A minibinder against a thioredoxin domain-containing protein from Bacillaceae

The starting design is a helical minibinder of 80 residues, set against a largely helical patch of a thioredoxin domain-containing protein from Bacillaceae. All structures and binding effects described here are inferred by computation rather than observed.

Target sequence, possibly one domain of the protein: MKEISQDEIFLILNKNHTGLIYLYTPLCGTCQTASKILSVLEELLHVPIAQANLNYAPDLAINLSIESVPCLLIVIDGQIIEKLYAFHSVPYLYEKLNQWFDTKKVR

Starting design: MSAEEIRRRLEELAAKGRFDVESPEVKELLRAMVRWALETGDERDYEELQELVRRHAGDSEEFQDILLEIEIEVLEEMLQ

Computed backbone of the complex, before any changes:
Amino acid sequence: MKEISQDEIFLILNKNHTGLIYLYTPLCGTCQTASKILSVLEELLHVPIAQANLNYAPDLAINLSIESVPCLLIVIDGQIIEKLYAFHSVPYLYEKLNQWFDTKKVR
Amino acid sequence: MSAEEIRRRLEELAAKGRFDVESPEVKELLRAMVRWALETGDERDYEELQELVRRHAGDSEEFQDILLEIEIEVLEEMLQ
């Protein structure tokens, strides 16, 4: 997953881009598992996932109402349409991402 | 393996008193359960199979950790 800054995230939103943004912190124990799941999903679905360290993005937590990490933002045309906090069910995450990105490479 | 066949086999193990989530036999069925869920996207049957396991093995942090580990392993297999 490519590391991006707070400014790059706001650019995605302001330029009406579409993408997946994973928010983490280095001391978050559950973030390691989430990162592994998302790295496999990025490769499997061929949908780029950007990642950002929330410790270096203090304005994000307030402005985007980020409740906790790990958190996956689904952004469509510059709009955060969903914030996913549940990384305890791989089939759920797989199906959720397929719904938005419809990549049927694996059957 | 279908969700119905997976459920039948899990129920057979429970009836024989062999329902242990650490056993290779149960873990094999859990892998089939996860593969089925990823291939079909049927969240309802996946949730029903998980509930069946919880009824016989108990709802524990150990079961949740084992299932998540299996889910990651099966997802990784799909890359190969």

The binder's helix 4 lays Ile72, Leu75, Met78 and Leu79 along a hydrophobic stretch that includes target Ile37, Val40 and Leu44. From the same helix, Leu68 touches target His88, Glu71 hydrogen-bonds to the backbone of target Val90, and Glu76 pairs with target Lys36. Ala37 and Leu38 of helix 2 and Tyr46 of helix 3 gather around target Pro91. Mutations are always in the binder, and each round is compared with the working design, the best so far.

Round 1 combines A37M, E71D and E76F. Ala37 touches target Pro91, Glu71 meets target Val90 and Pro91, and Glu76 contacts target Lys36 and Val40. The result is a predicted loss. The binder sits differently, with Met37 against target Tyr92 and Phe76 against target Val106, while Asp71 keeps the backbone hydrogen bond. The larger side chains may disfavor the original placement, though no mutation is isolated.

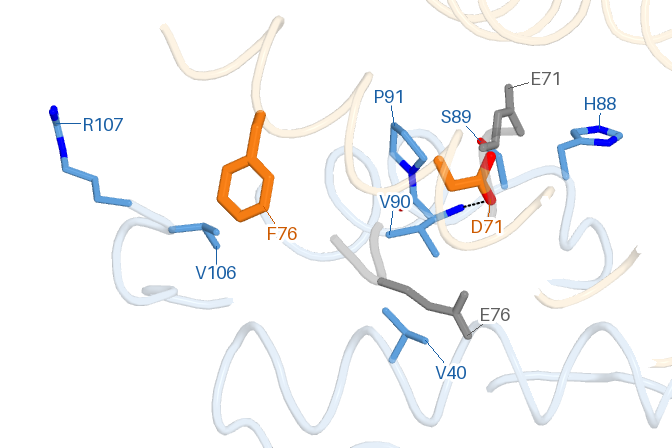
E71D and E76F near target Val90, Pro91 and Val106, with old side chains gray, new ones orange and target residues blue. Dashes in these pictures mark polar contacts in a single prediction; some don't hold up in repeat predictions, and the text doesn't count them.

Round 2 tries L68I, where the leucine rests against target His88. Predicted affinity is essentially unchanged, and the mutation is not kept. Isoleucine makes the same contact, suggesting that either branching pattern fits.

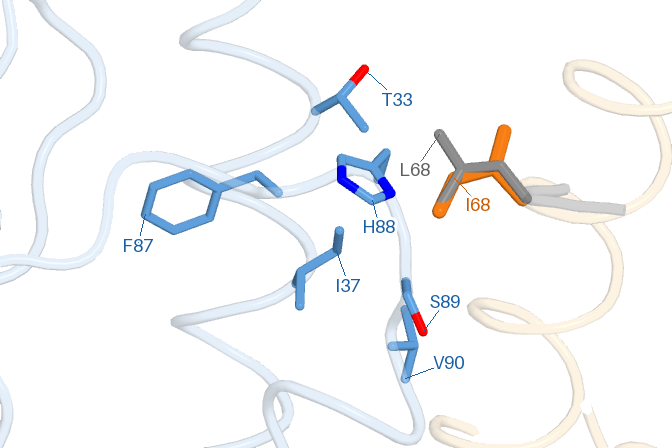
L68I near target Ile37 and His88.

Round 3 joins L68I to E71P and L75E. Leu68 touches target His88, Glu71 bonds to target Val90, and Leu75 nestles among target Val40, Leu41, Leu44 and Val90. The variant is far less likely to bind, by the model, which finds no reliable placement for it. Since L68I is tolerated alone, suspicion falls on the others: proline can break a helix, and glutamate is costly to bury among hydrophobic groups.

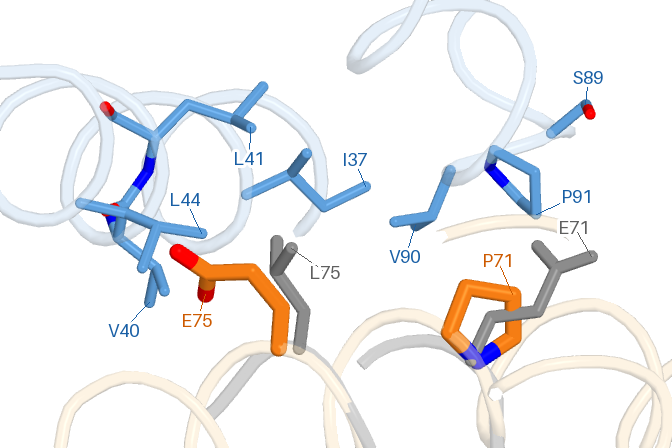
L75E and E71P laid onto the earlier design's pose, near target Val40, Leu44 and Val90.

Round 4 makes L38F in helix 2, where the leucine contacts target Pro91 and Tyr94. It outperforms in silico and joins the working design. Phe38 keeps both neighbors and also reaches target Val90, so the broader ring probably covers this nonpolar patch more fully.

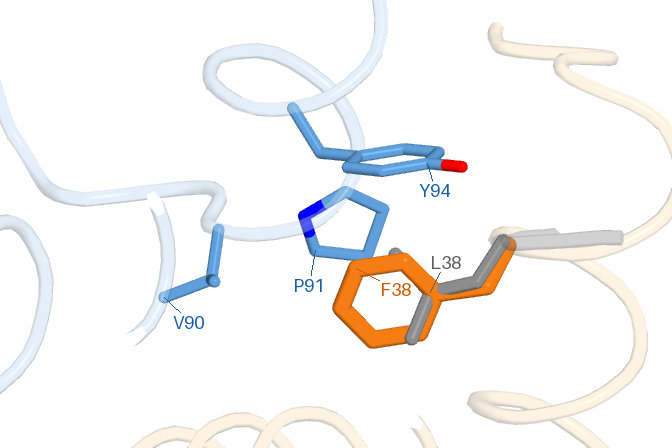
L38F with target Val90, Pro91 and Tyr94.

Round 5 brings E43N, E76K and M78L. Binder Glu43, in helix 3, lies against target Tyr92, Glu76 pairs with target Lys36, and Met78 touches target Leu44 and Tyr94. Predicted affinity rises, and all three are carried forward. Asn43 stays by Tyr92, but the binder shifts, bringing Lys76 to target Leu44 and Leu78 to target Val106. Leu68 takes over target Lys36 and Ile37 from Ile72, which replaces Leu75 at target Val40. The new seating of helix 4 may explain the gain, which belongs to the set as a whole.

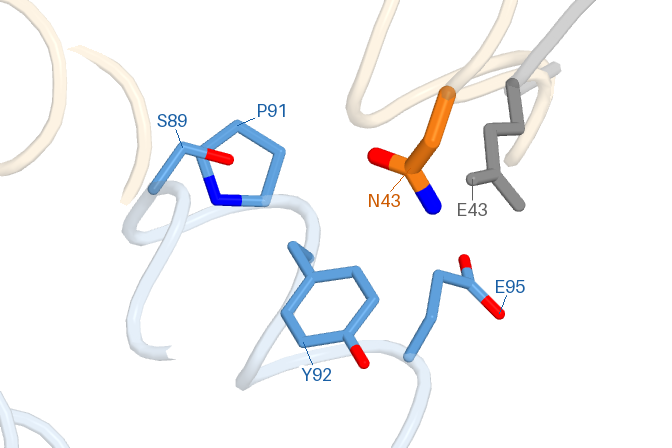
E43N near target Pro91, Tyr92 and Glu95.

Round 6 tests E39R, E71D and K76V. Glu39 in helix 2 only grazes target Arg107, Lys76 leans on target Leu44, and Glu71 spans target Ser89, Val90 and Pro91. The variant comes out behind in the prediction. Arg39 bonds to the backbone of Arg107, Val76 stays on Leu44, and binder Tyr46 gains target Ser89. However, Asp71 retains only Val90, hydrogen bond included, and binder Leu79 leaves Leu44. These lost contacts may outweigh the additions.

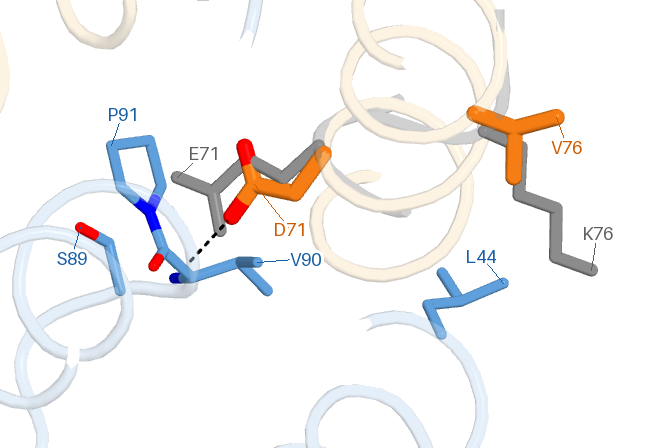
E71D and K76V with target Leu44, Ser89, Val90 and Pro91.

In round 7 the mutations are E39Q, E71D and L79I. Glu39 and Glu71 start as before, while Leu79 touches target Leu44, Lys104 and Val106 and bonds to Lys104 through its backbone. Predicted affinity falls sharply. Gln39 bonds to the backbone of target Arg107, but Asp71 touches only target Val90, without the hydrogen bond. Ile79 loses both Val106 and the bond to Lys104. Helix 4 plausibly loosens at both places.

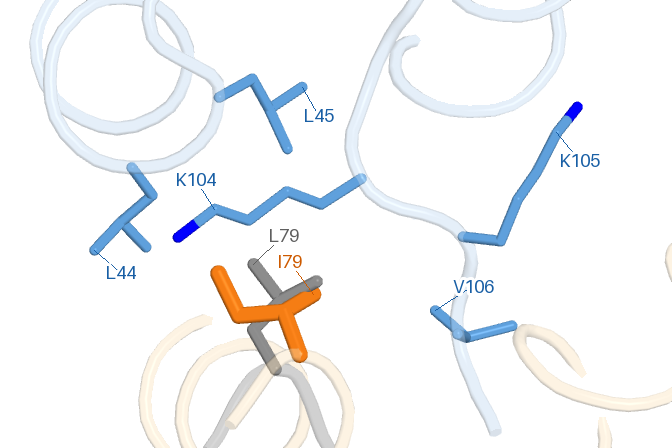
L79I with target Leu44, Lys104 and Val106.

Round 8 introduces I72R, at an isoleucine now resting on target Val40. This gives a predicted gain, and Arg72 enters the working design. It keeps the Val40 contact and forms a salt bridge with target Glu43. Helix 3 also engages further, with Asn43 meeting target Pro91, Tyr46 target Ser89, and Glu47 target His88. A polar residue may suit this border between nonpolar and charged surface, or the benefit may come from the broader settling.

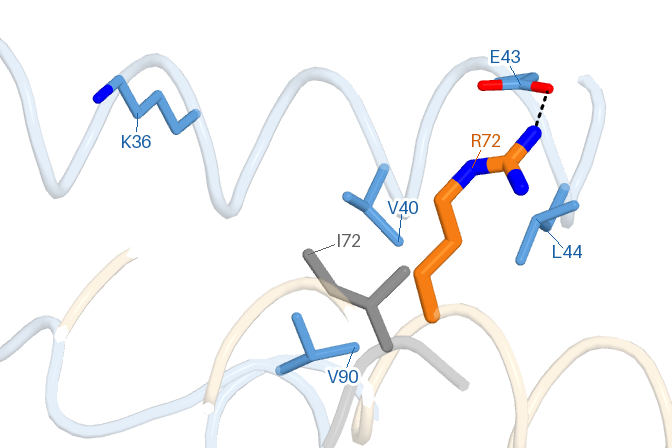
I72R with target Val40 and Glu43.

Round 9 makes E4A in helix 1, where the glutamate has no lasting contact with the target. The prediction stays level, and the mutation is dropped. Alanine is likewise outside the interface, which probably explains the indifference.

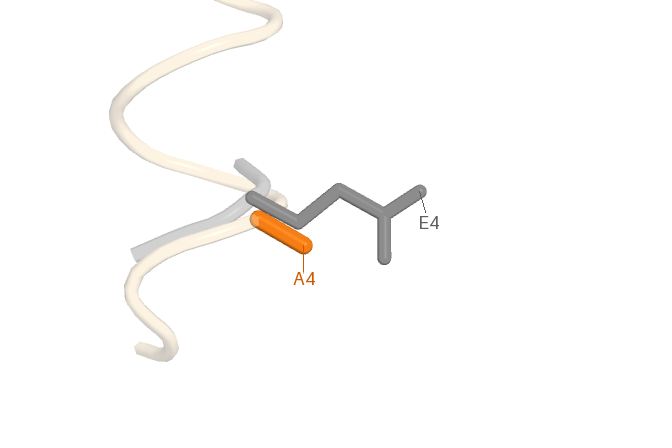
E4A, with no target residue near enough to draw.

Round 10 combines A37M, E47H and E71K. Ala37 touches target Pro91, Glu47 lies against target His88, and Glu71 bonds to the backbone of target Val90. The predicted loss is large, and no dependable complex emerges to inspect. Lysine cannot accept a hydrogen bond from a backbone NH as glutamate can, and methionine may crowd Pro91, but the causes cannot be separated.

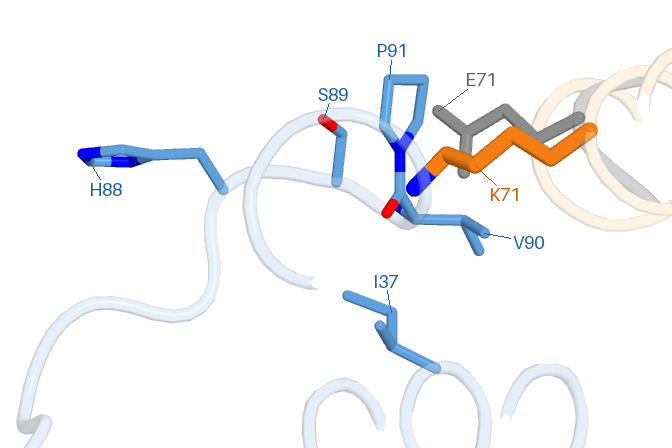
E71K laid onto the earlier design's pose, near target Ser89, Val90 and Pro91.

Round 11 tries A37K, D65H and E71Q. Ala37 and Glu71 start as in the previous round, and Asp65 in helix 4 forms a salt bridge with target Lys36. The variant underperforms badly in silico. Lys37 still touches target Pro91 and Gln71 keeps the hydrogen bond, but His65 makes no stable contact, and binder Asn43 loses target Pro91 and Tyr92. Removing two negative charges and enlarging residue 37 may together unsettle the interface.

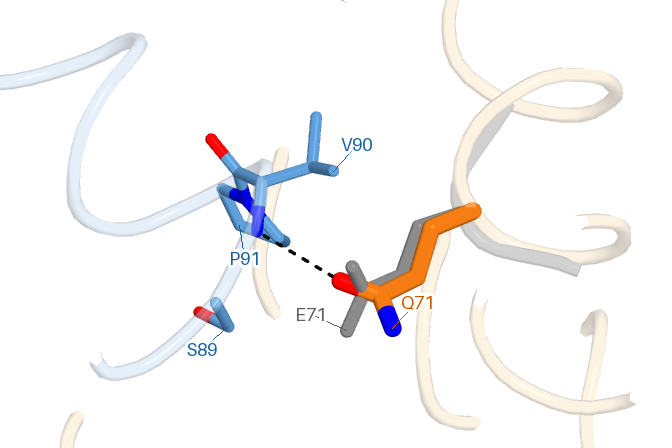
E71Q with target Ser89, Val90 and Pro91.

Round 12 makes E28A in helix 2, at a glutamate with no persistent target partner. Predicted affinity holds steady, and the working design stands. Alanine finds no partner either, so this side chain appears to matter little.

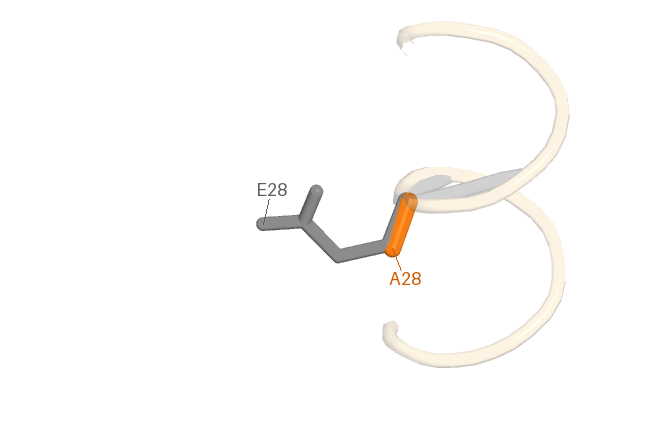
E28A, with no target residue within drawing range.

Round 13 tests K76F, where the lysine lies against target Leu44. The two designs come out about even in the prediction, and Lys76 stays. Phenylalanine touches the same leucine, suggesting that neither positive charge nor an aromatic ring offers a particular advantage.

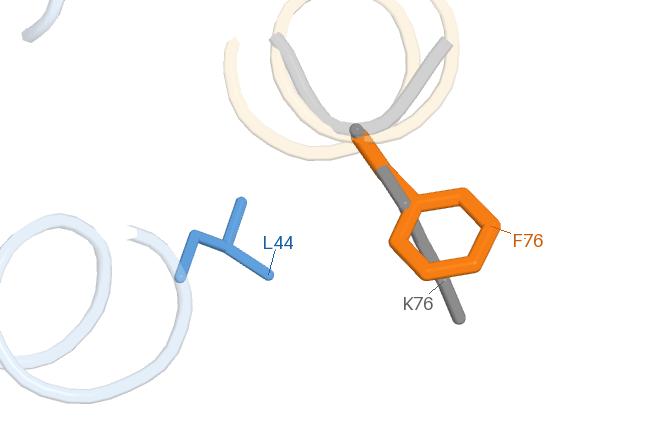
K76F beside target Leu44.

Round 14 applies R72S to the arginine that touches target Val40 and pairs with target Glu43. The variant is about as likely to bind, by the model, and is not adopted. Serine keeps the Val40 contact without the salt bridge. That bridge is therefore a poor explanation for round 8, where replacing isoleucine with something polar may have mattered more.

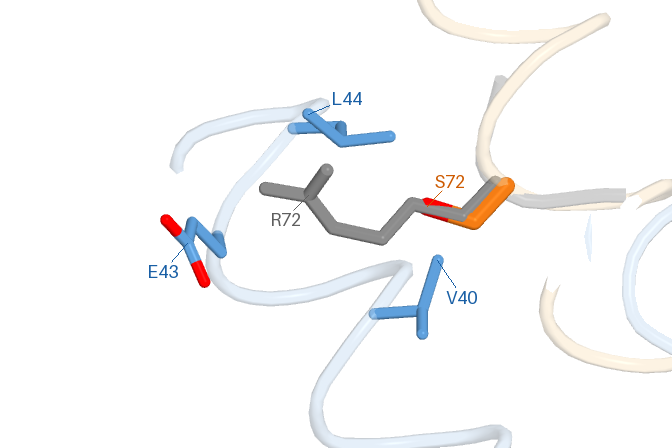
R72S with target Val40 and Glu43.

Round 15 makes D65E, lengthening an acid that pairs with target Lys36. There is no appreciable predicted change, so Asp65 remains. Glu65 keeps the salt bridge while binder Glu61 loses its own to the same lysine, which suggests that these acids can cover for each other.

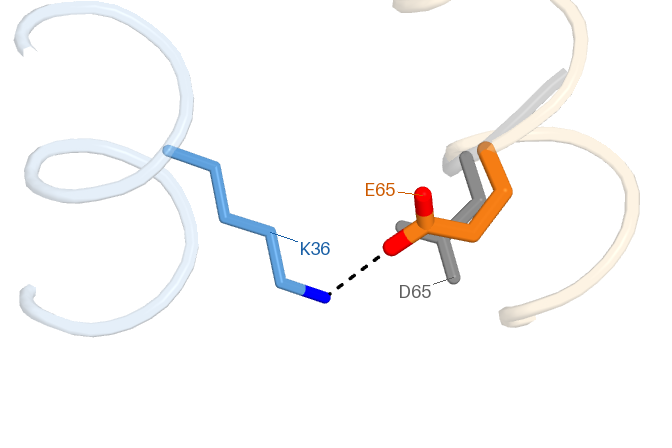
D65E with target Lys36.

Round 16 tries D45R in helix 3, where the aspartate makes no regular target contact. It performs comparably in silico and is set aside. Arginine also stays clear of the target. Binder Gln50 and Gln64 lose hydrogen bonds to target His88 and Thr33, respectively, and Glu71 leaves target Ser89, so those contacts seem dispensable.

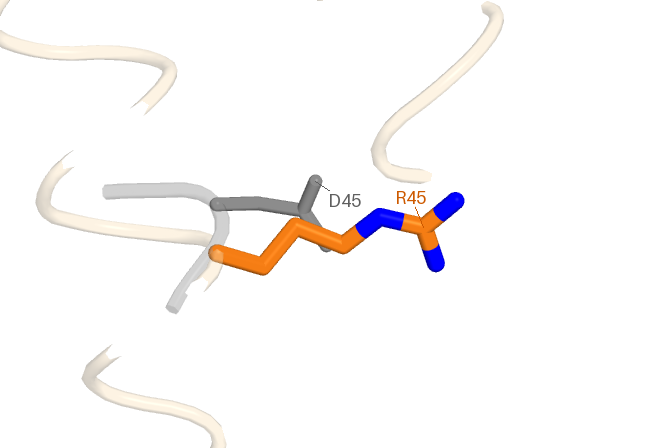
D45R, with no target residue close enough to show.

Round 17 combines N43S, Y46F and E71A. Asn43 touches target Pro91 and Tyr92 and bonds to the latter's backbone, Tyr46 rests on target Ser89 and Pro91, and Glu71 bonds to target Val90. Predicted affinity falls steeply. Ser43 and Phe46 keep their neighbors and Ala71 still touches Val90, but both backbone hydrogen bonds vanish. Binder Phe38 gains target Val106, while Leu79 loses it along with target Leu45. The missing hydrogen bonds are a likely cause, though their separate shares are unknown.

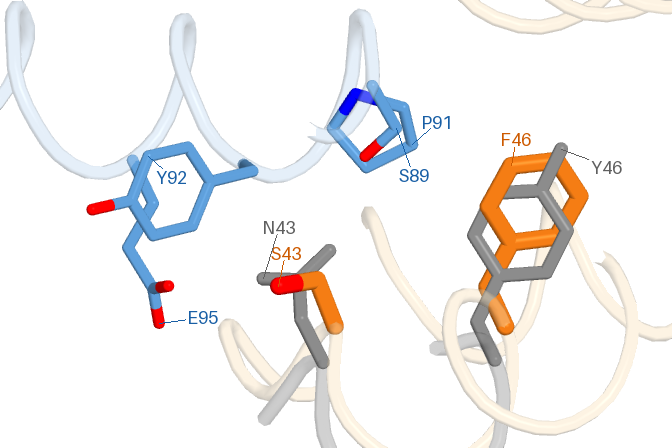
N43S and Y46F with target Ser89, Pro91 and Tyr92.

The best design overall is the one from round 8, carrying L38F, E43N, I72R, E76K and M78L. It shows a large predicted gain over the start, and its interface is modelled with confidence.

Final design: MSAEEIRRRLEELAAKGRFDVESPEVKELLRAMVRWAFETGDNRDYEELQELVRRHAGDSEEFQDILLEIEREVLKELLQ

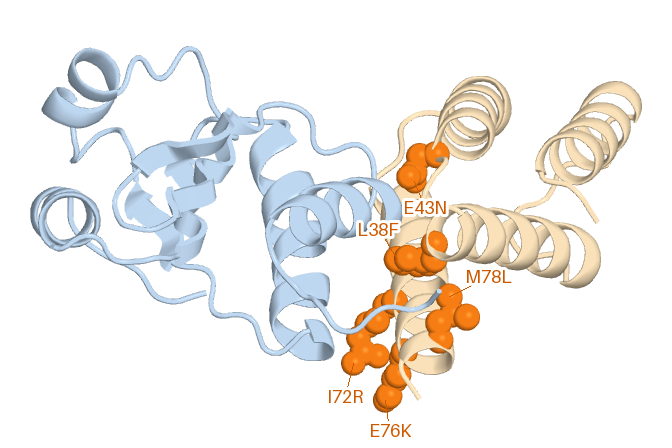
The final complex, with the target pale blue, the binder pale orange and side chains that differ from the start as orange spheres.

For this target, the predictions favor a helix with nonpolar side chains at binder positions 68, 75, 78 and 79, running from target Ile37 past Val40 and Leu44 to Val106. They favor phenylalanine over leucine at binder position 38, against target Val90, Pro91 and Tyr94, with Ala37 and Tyr46 also flanking Pro91. Binder Glu71 and Asn43 supply hydrogen bonds to the target backbone at Val90 and Tyr92. Every replacement of Glu71 accompanies a predicted loss, though always alongside other mutations.

Around this core, the predictions favor arginine or serine over isoleucine at binder position 72, accept either acid at 65 opposite target Lys36, and allow lysine or phenylalanine at 76. With the caution due to combined mutations, they argue against proline within helix 4, charge at 75, bulk at 37 and isoleucine at 79.